Target, bacterial small ribosomal subunit protein uS17: MPESTTSADDTAAEIAEDRPARKVREGIVTSNGMDKTVAVSFTQQVSHRAYTKAVRRTKRLYVHDEENTLNVGDRVRVVETRPLSKNKRWRLLEILERAR

Starting antibody Fv: VH: QVQLVQSGAEVRKPGASVTVSCKTSGYLLNTLAIVWVRQAPGQGLEWMGVIYLHDGDTYFAQKFKGRVTLTRDTSTSTVFMELSSLRSDDTAIYYCARIGFSIINGYSYYYFEFWGQGTLVTVSS VL: DIVMTQSPLSLPVTPGEAASISCRSSQSLLARYGINALDWYLQKPGQSPQLLIYLGSNLHTGVPHRFSGSGSGTEFTLKISRVEAEDVGVYYCMQSYGDPTFGQGTKVEIK

In silico complex, binder last:
């Protein structure tokens, strides 16, 4: 059973070698004005190279939304895919909560 | 209670095509993907491909590329598997299955969680 | 493709006895964080396959605790501590490390 939902940034860059596991992120849809694409923001802790202190950083992901069904404020879980365009490397895994 | 209900048995001649449908219970966007697996009479299981239901993206086993097409209709929560250029050795029971997943330390791992009842496709001259 | 090899292929058992089924893979199935990409499925007579154990050792919801999965890397075992009549059928292992492939199946039947 997993004990942690904390996502560490894996700087090993060996993603192509770990075929059965795909990175998962949770975040909030912050933009849906583009056709078939939404922006999702998430926060992660990263280790700073100079010392072991964790640093919080907010990042944006561009997620494919083929049917334009995601709304700003939706809480979503997304999974890493092959690049769909220069900036689109993520697929919707599930909608955790719809915005109201 | 997740259910996958498949269309009924089909008989085809060699060279024809067949389409099998798989209707999922519940809302389609709560399902990451549907896989297709077949089983020839008296034989084991063989994975054919996957369709991701939100974006319609597909990926196929090499053996079936060019002959299998997977599509979905989100309004009816139904996926379709079409197999073309049928041969007698395509006689099999075709199953759809819903992918389940576990998320461990920010990575997803999948398994075939719920299966349809199967659809017999018989290819004979 | 990753080749999955099961043994035995036929396993007659007496009710109440233990049963053990082996599954070997042609390469390691050990993924990140110690997760083995190996599942077990049961196909009862006349039925579709059903998930028993996922990712090495996790029991699927509703599966009796007499079933257990163990092993890592290239060797895996499904055990039934006390076989019941409802456990008859064909057991398949499947790997999800690469493109999914199944073992040949092990037919468990009451003798």
């Amino acid at each position: 059973m997993p004990e942690s939902t904390t996502s560490a940034d894996d700087t090993a860059a060996e993603i192509a070698e770990d075929r059965p596991a795909r990175k998962v992120r949770e975040g909030i849809v912050t933009s849906n004005g583009m056709d078939k694409t939404v922006a999702v923001s998430f926060t992660q802790q990263v280790s700073h190279r100079a010392y072991t202190k964790a640093v919080r950083r907010t990042k944006r992901l561009y997620v494919h939304d083929e049917e334009n069904t995601l709304n700003v404020g939706d809480r979503v879980r997304v999974v890493e895919t092959r690049p769909l365009s220069k900036n689109k490397r993520w697929r919707l895994l599930e909608i955790l909560e719809r915005a109201r | 209670q997740v259910q996958l209900v498949q269309s009924g048995a089909e008989v085809r001649k060699p060279g024809a095509s067949v389409t099998v449908s798989c209707k999922t219970s519940g809302y389609l966007l709560n399902t990451l993907a549907i896989v297709w697996v077949r089983q020839a009479p008296g034989q084991g299981l063989e994975w054919m491909g996957v369709i991701y239901l939100h974006d319609g993206d597909t990926y196929f086993a090499q053996k079936f590329k060019g002959r299998v097409t997977l599509t979905r209709d989100t309004s009816t929560s139904t996926v379709f598997m079409e197999l073309s250029s049928l041969r007698s050795d395509d006689t099999a029971i075709y199953y759809c299955a819903r992918i389940g997943f576990s998320i461990i330390n920010g990575y997803s791992y999948y398994y075939f969680e719920f299966w349809g009842q199967g659809t017999l496709v018989t290819v004979s001259s | 493709d990753i080749v999955m090899t099961q043994s035995p292929l036929s396993l007659p058992v007496t009710p109440g006895e233990a049963a053990s089924i082996s599954c070997r893979s042609s390469q390691s199935l050990l993924a990140r964080y110690g997760i083995n990409a190996l599942d077990w499925y049961l196909q009862k007579p006349g039925q579709s396959p059903q998930l028993l154990i996922y990712l090495g050792s996790n029991l699927h919801t509703g599966v009796p605790h007499r079933f257990s999965g163990s092993g890592s890397g290239t060797e895996f075992t499904l055990k039934i501590s006390r076989v019941e009549a409802e456990d008859v059928g064909v057991y398949y292992c499947m790997q999800s490390y690469g493109d999914p492939t199944f073992g040949q199946g092990t037919k468990v039947e009451i003798k």

The site combines strand residues of the target, including R22 to V24, H64 and R91 to E94, with loops around D18 to A21 and D65 to E67. Heavy-chain CDR-H2 surrounds target R91, CDR-H3 pairs its backbone with target R22 and V24, and the light chain meets target D18 and P20. Numbering is sequential along each chain, rather than by an antibody convention.

All structures and binding effects here are computed; none is measured. Each candidate is compared with the reference, the best design so far.

## Candidate 1

Does Y to E at heavy-chain position 52 help or harm binding?

Prediction: It harms. In the reference, heavy-chain Y52 rests against target R91. Glutamate could in principle pair with arginine, but this candidate has no reliable pose, suggesting that charge cannot substitute for the ring.

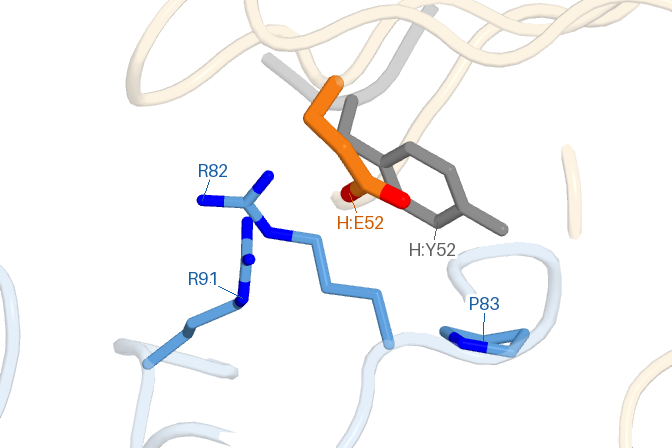
Heavy-chain Y to E at position 52 near target R82, P83 and R91, with the old side chain gray, the new one orange and target residues blue. These views use one predicted model apiece and draw its polar contacts as dashes; some don't hold up in repeat predictions, and the text doesn't count them.

## Candidate 2

What happens to affinity with Y to F at heavy-chain position 52?

Prediction: Affinity holds about steady. Phenylalanine keeps the contact with target R91, although the pose shifts. The hydroxyl seems dispensable, as expected if the ring's face is what meets the arginine. The reference keeps tyrosine.

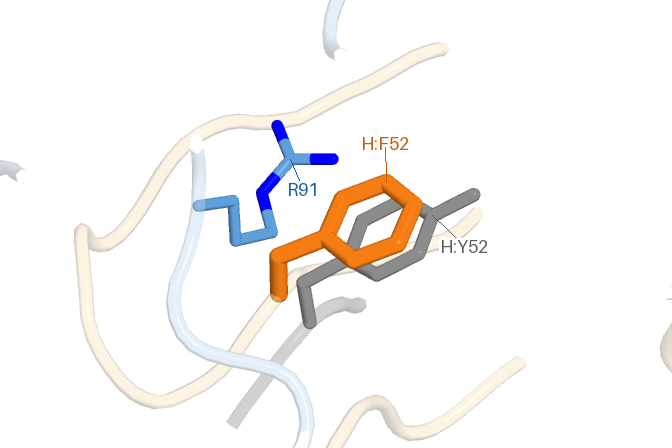
Heavy-chain Y to F at position 52 beside target R91.

## Candidate 3

Does Y to Q at heavy-chain position 52 strengthen, weaken or preserve binding?

Prediction: It weakens binding, by this estimate. Glutamine is neutral and can form hydrogen bonds, yet no dependable pose emerges. The missing ring against target R91 is a likelier explanation than charge.

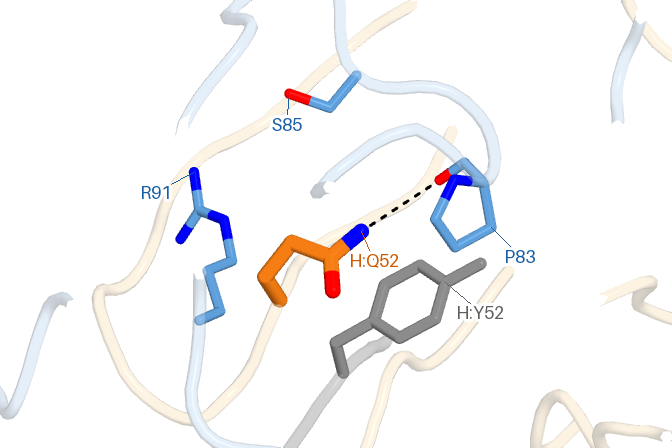
Heavy-chain Y to Q at position 52 near target P83, S85 and R91.

## Candidate 4

Does D to N at heavy-chain position 57 compromise recognition of the target?

Prediction: Yes, recognition suffers. Heavy-chain D57 forms a salt bridge with target R91. Asparagine is similar in size but uncharged, and the pose becomes uncertain, so the negative charge probably matters here.

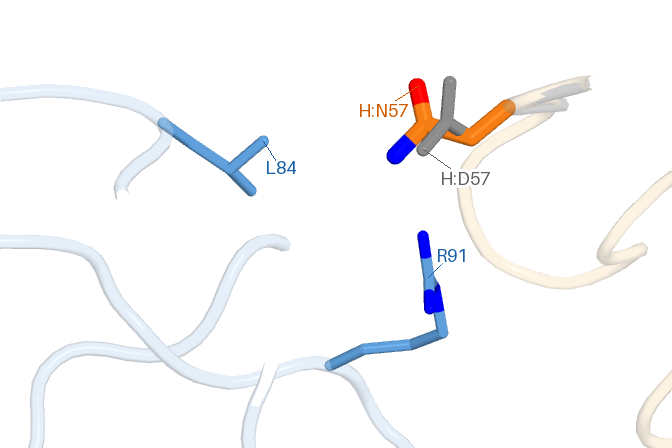
Heavy-chain D to N at position 57, laid onto the earlier design's pose, with target L84 and R91.

## Candidate 5

Is S to A at heavy-chain position 108 a help or a harm to binding?

Prediction: A help. The backbone hydrogen bond to target R22 persists, and heavy-chain L29 gains a contact with target T69. Shedding a hydroxyl may suit this position, though the local contacts do not explain the gain. This candidate becomes the reference.

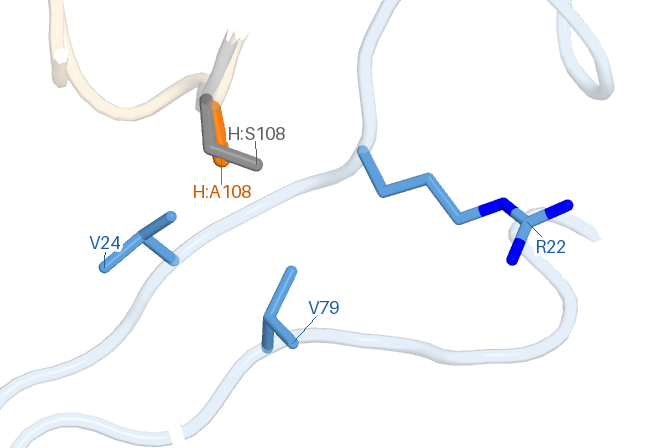
Heavy-chain S to A at position 108 with target R22, V24 and V79.

## Candidate 6

How does affinity respond to L to F at heavy-chain position 29 together with G to Y at heavy-chain position 106?

Prediction: Affinity falls. Heavy-chain F29 loses leucine's contact with target T69, while heavy-chain Y106 retains the backbone bond to target V24. Heavy-chain I103 also leaves target L93, and light-chain A31 leaves target P20. Either larger side chain could be disturbing the fit.

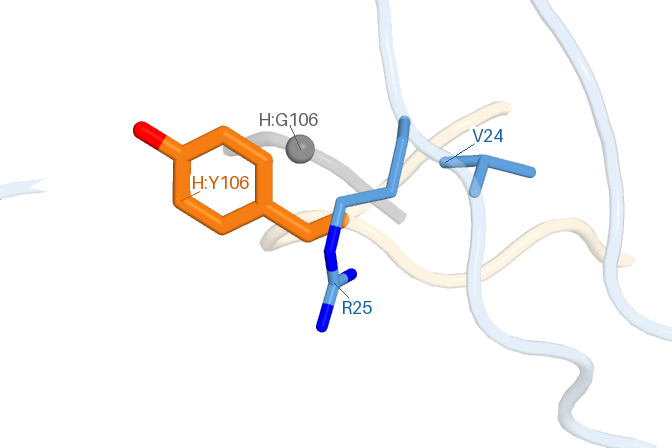
Heavy-chain G to Y at position 106 with target V24 and R25.

## Candidate 7

What is the best estimate for binding with G to D at light-chain position 98?

Prediction: Binding is roughly preserved. Glycine only grazes target R19, whereas aspartate lies against it and forms a salt bridge. The cost of stripping water from both charges may offset the attraction. The replacement is not kept.

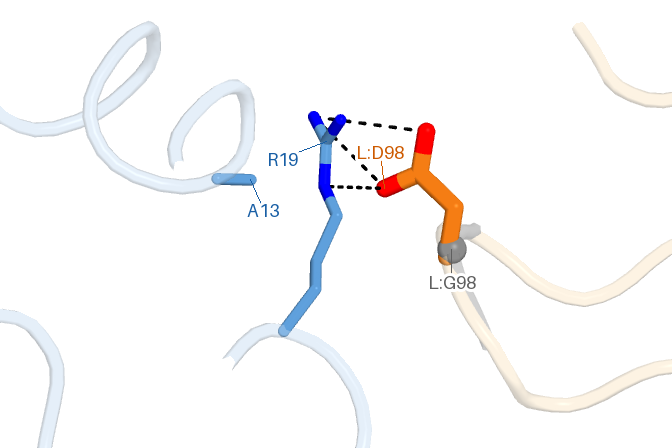
Light-chain G to D at position 98 with target A13 and R19, the old binder laid onto the new pose.

## Candidate 8

Is recognition compromised by Y to T at heavy-chain position 52?

Prediction: Yes, severely. The model cannot place this candidate with confidence. Short, branched threonine presumably cannot cover target R91 as a flat aromatic ring does.

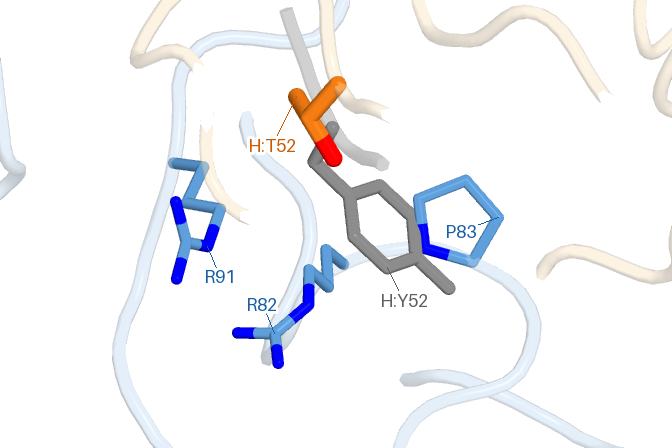
Heavy-chain Y to T at position 52 near target R82, P83 and R91.

## Candidate 9

Does L to F at heavy-chain position 29, on its own, help or harm binding?

Prediction: It harms. The contact with target T69 disappears again, and heavy-chain L32 and I103 both lose target L93. The bulkier ring may unsettle neighboring loops. This replacement could account for candidate 6, leaving the effect of heavy-chain Y106 unresolved.

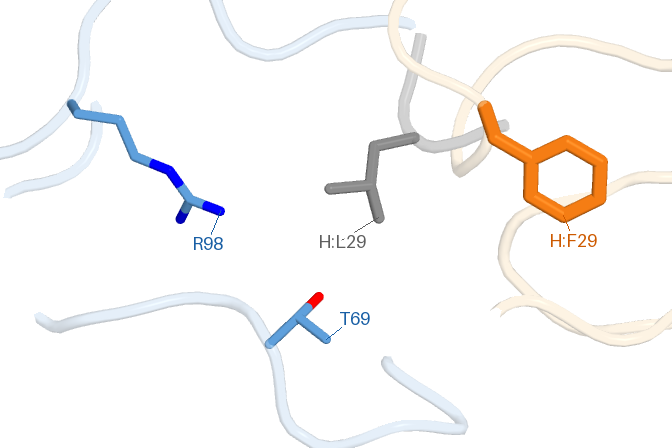
Heavy-chain L to F at position 29 with target T69 and R98.

## Candidate 10

What happens to affinity when the heavy chain takes Y to W at position 52 and D to G at position 55?

Prediction: Affinity falls sharply. Tryptophan still meets target R91, but glycine gives up aspartate's salt bridge to it and only brushes target H64. Heavy-chain H54 loses its hydrogen bond to target D65, and contacts with target T69 and L93 are also lost. Missing charge, added bulk or both may be responsible.

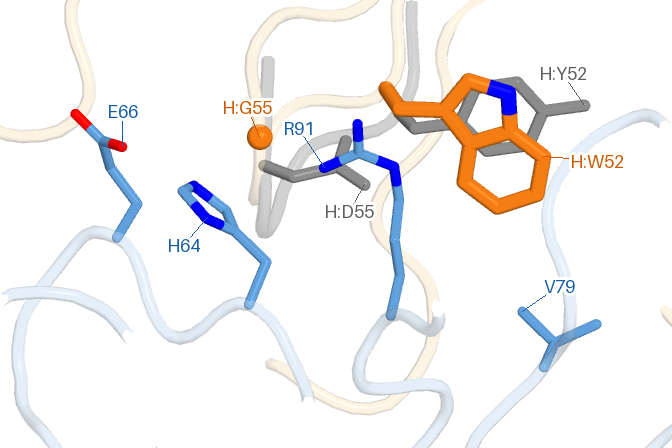
Heavy-chain D to G at position 55 and Y to W at position 52 with target H64, E66, V79 and R91.

## Candidate 11

Would Y to S at position 52 plus Y to G at position 109, both heavy-chain, strengthen, weaken or preserve binding?

Prediction: They weaken it greatly. The rings that meet target R91 and A21, respectively, are both gone, and no convincing pose remains. This fits the other nonaromatic replacements at position 52, but the share owed to position 109 is unknown.

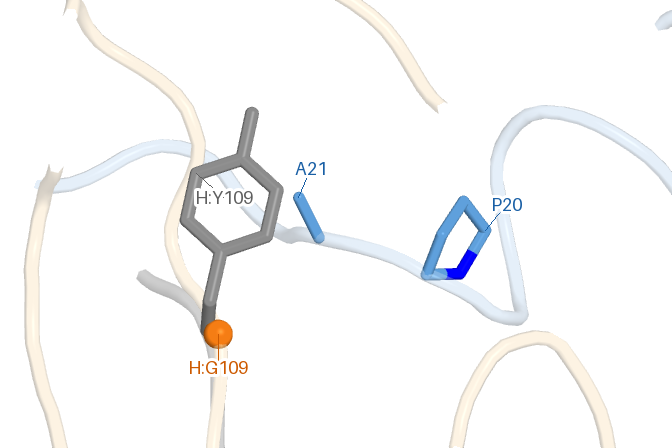
Heavy-chain Y to G at position 109, laid onto the earlier design's pose, with target P20 and A21.

## Candidate 12

Do Y to Q at heavy-chain position 52 and Y to I at heavy-chain position 110 compromise recognition?

Prediction: Yes, badly, and the pose is unreliable. Glutamine again removes the ring beside target R91. Heavy-chain Y110 hardly reaches target V79, so any further cost might come from altered support for CDR-H3, though that replacement is never tested alone.

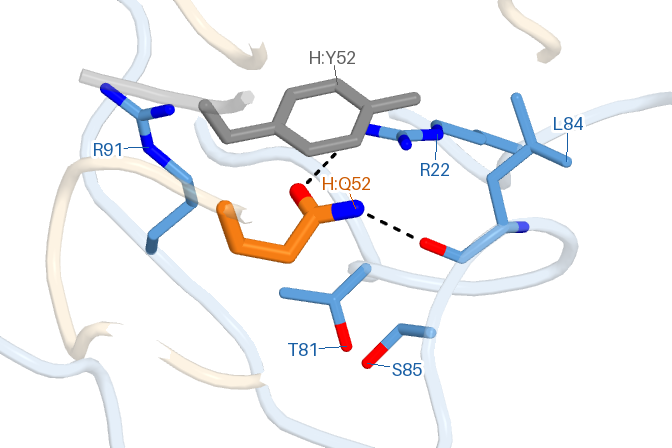
Heavy-chain Y to Q at position 52 with target R22, T81, L84, S85 and R91.

## Candidate 13

Do G to V at heavy-chain position 56 and Y to W at light-chain position 97 help or harm binding?

Prediction: Together they help. Valine reaches target E66, where glycine makes no lasting contact. Tryptophan's broader ring extends tyrosine's contact with target P20 across D18 and R19. Heavy-chain D55 also settles against target R91, while heavy-chain L29 leaves target T69. Added surface contact plausibly explains the gain, but neither replacement can be credited alone. Both enter the reference.

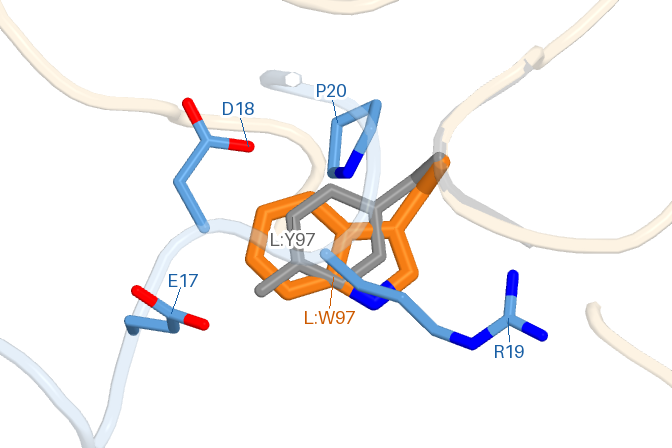
Light-chain Y to W at position 97 with target E17, D18, R19 and P20, the old binder laid onto the new pose.

## Candidate 14

What does Y to F at heavy-chain position 109 do to affinity?

Prediction: Affinity changes little. Phenylalanine keeps the contact with target A21 and adds target P20, both nonpolar partners. Heavy-chain Y59 gains contact with target E3 and a hydrogen bond to target R82, and light-chain R32 reaches target A21. These additions bring no clear predicted benefit, so the reference stands.

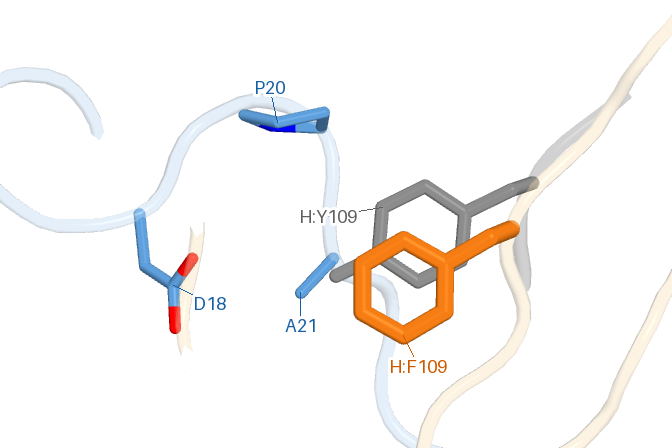
Heavy-chain Y to F at position 109 with target D18, P20 and A21.

## Candidate 15

Is binding strengthened, weakened or preserved by F to Y at heavy-chain position 101 with Y to F at heavy-chain position 109?

Prediction: Preserved, by this estimate. Heavy-chain Y101 stays against target L93 and trades close packing with target E94 for a hydrogen bond, perhaps an even exchange. Heavy-chain F109 again spans target P20 and A21. Neither replacement is kept.

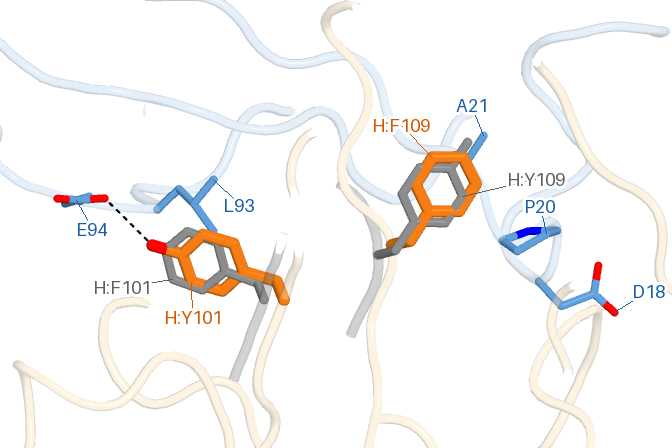
Heavy-chain F to Y at position 101 and Y to F at position 109 with target D18, P20, A21, L93 and E94.

## Candidate 16

Do L to I at heavy-chain position 32 and D to S at heavy-chain position 55 compromise recognition?

Prediction: Yes, recognition declines. Isoleucine keeps target L93 and serine keeps target H64, but both lose target R91, including aspartate's salt bridge. Heavy-chain I103 also leaves target V24. A looser hold on the arginine is a plausible cause, though the replacements cannot be separated.

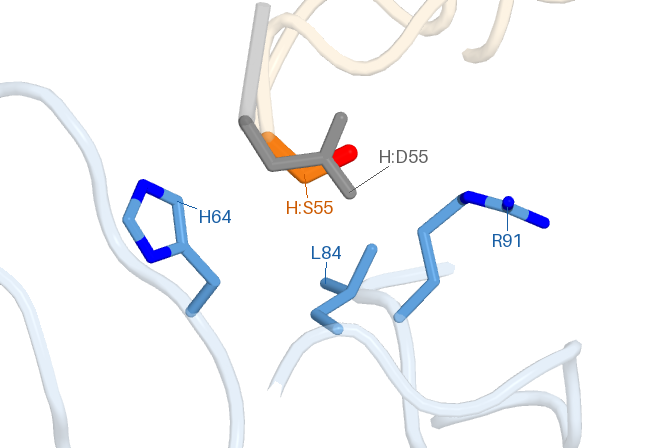
Heavy-chain D to S at position 55 with target H64, L84 and R91.

## The resulting design

The best design overall is candidate 13: VH: QVQLVQSGAEVRKPGASVTVSCKTSGYLLNTLAIVWVRQAPGQGLEWMGVIYLHDVDTYFAQKFKGRVTLTRDTSTSTVFMELSSLRSDDTAIYYCARIGFSIINGYAYYYFEFWGQGTLVTVSS VL: DIVMTQSPLSLPVTPGEAASISCRSSQSLLARYGINALDWYLQKPGQSPQLLIYLGSNLHTGVPHRFSGSGSGTEFTLKISRVEAEDVGVYYCMQSWGDPTFGQGTKVEIK

It carries heavy-chain S to A at position 108 and G to V at position 56, plus light-chain Y to W at position 97. Its predicted binding is far better than the starting design's, with moderate confidence in the modelled interface.

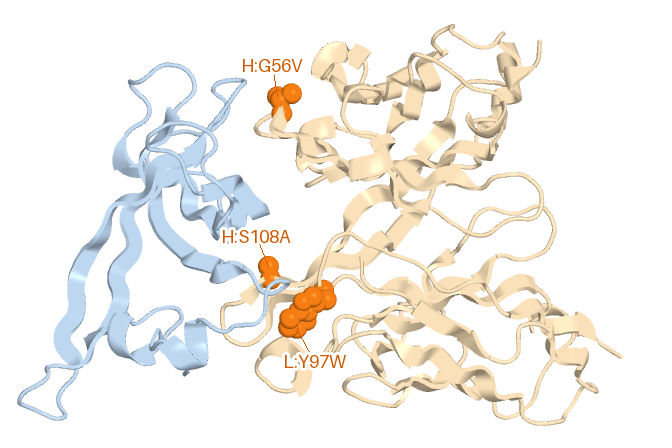
The whole final complex, with the target pale blue, the binder pale orange and side chains that differ from the start as orange spheres.

## What this target wants

Around target R91, the predictions favor Y or F at heavy-chain position 52, supported by aspartate at heavy-chain position 57 and probably 55. Heavy-chain H54 holds target D65, and heavy-chain R72 and T74 engage target E67, although these positions are never varied.

Along the strands, the favored design sets hydrophobic heavy-chain L32, F101 and I103 against target L93. Heavy-chain G106 and A108 supply backbone bonds to target V24 and R22, with alanine preferred to serine. Either Y or F serves at heavy-chain positions 101 and 109. At the loops, heavy-chain V56 against target E66 and light-chain W97 across target D18 to P20 are favored as a pair.

The predictions argue against nonaromatic residues at heavy-chain position 52, removing the negative charges near target R91, and phenylalanine at heavy-chain position 29. An extra salt bridge or hydrogen bond at the margins does not by itself promise better predicted binding.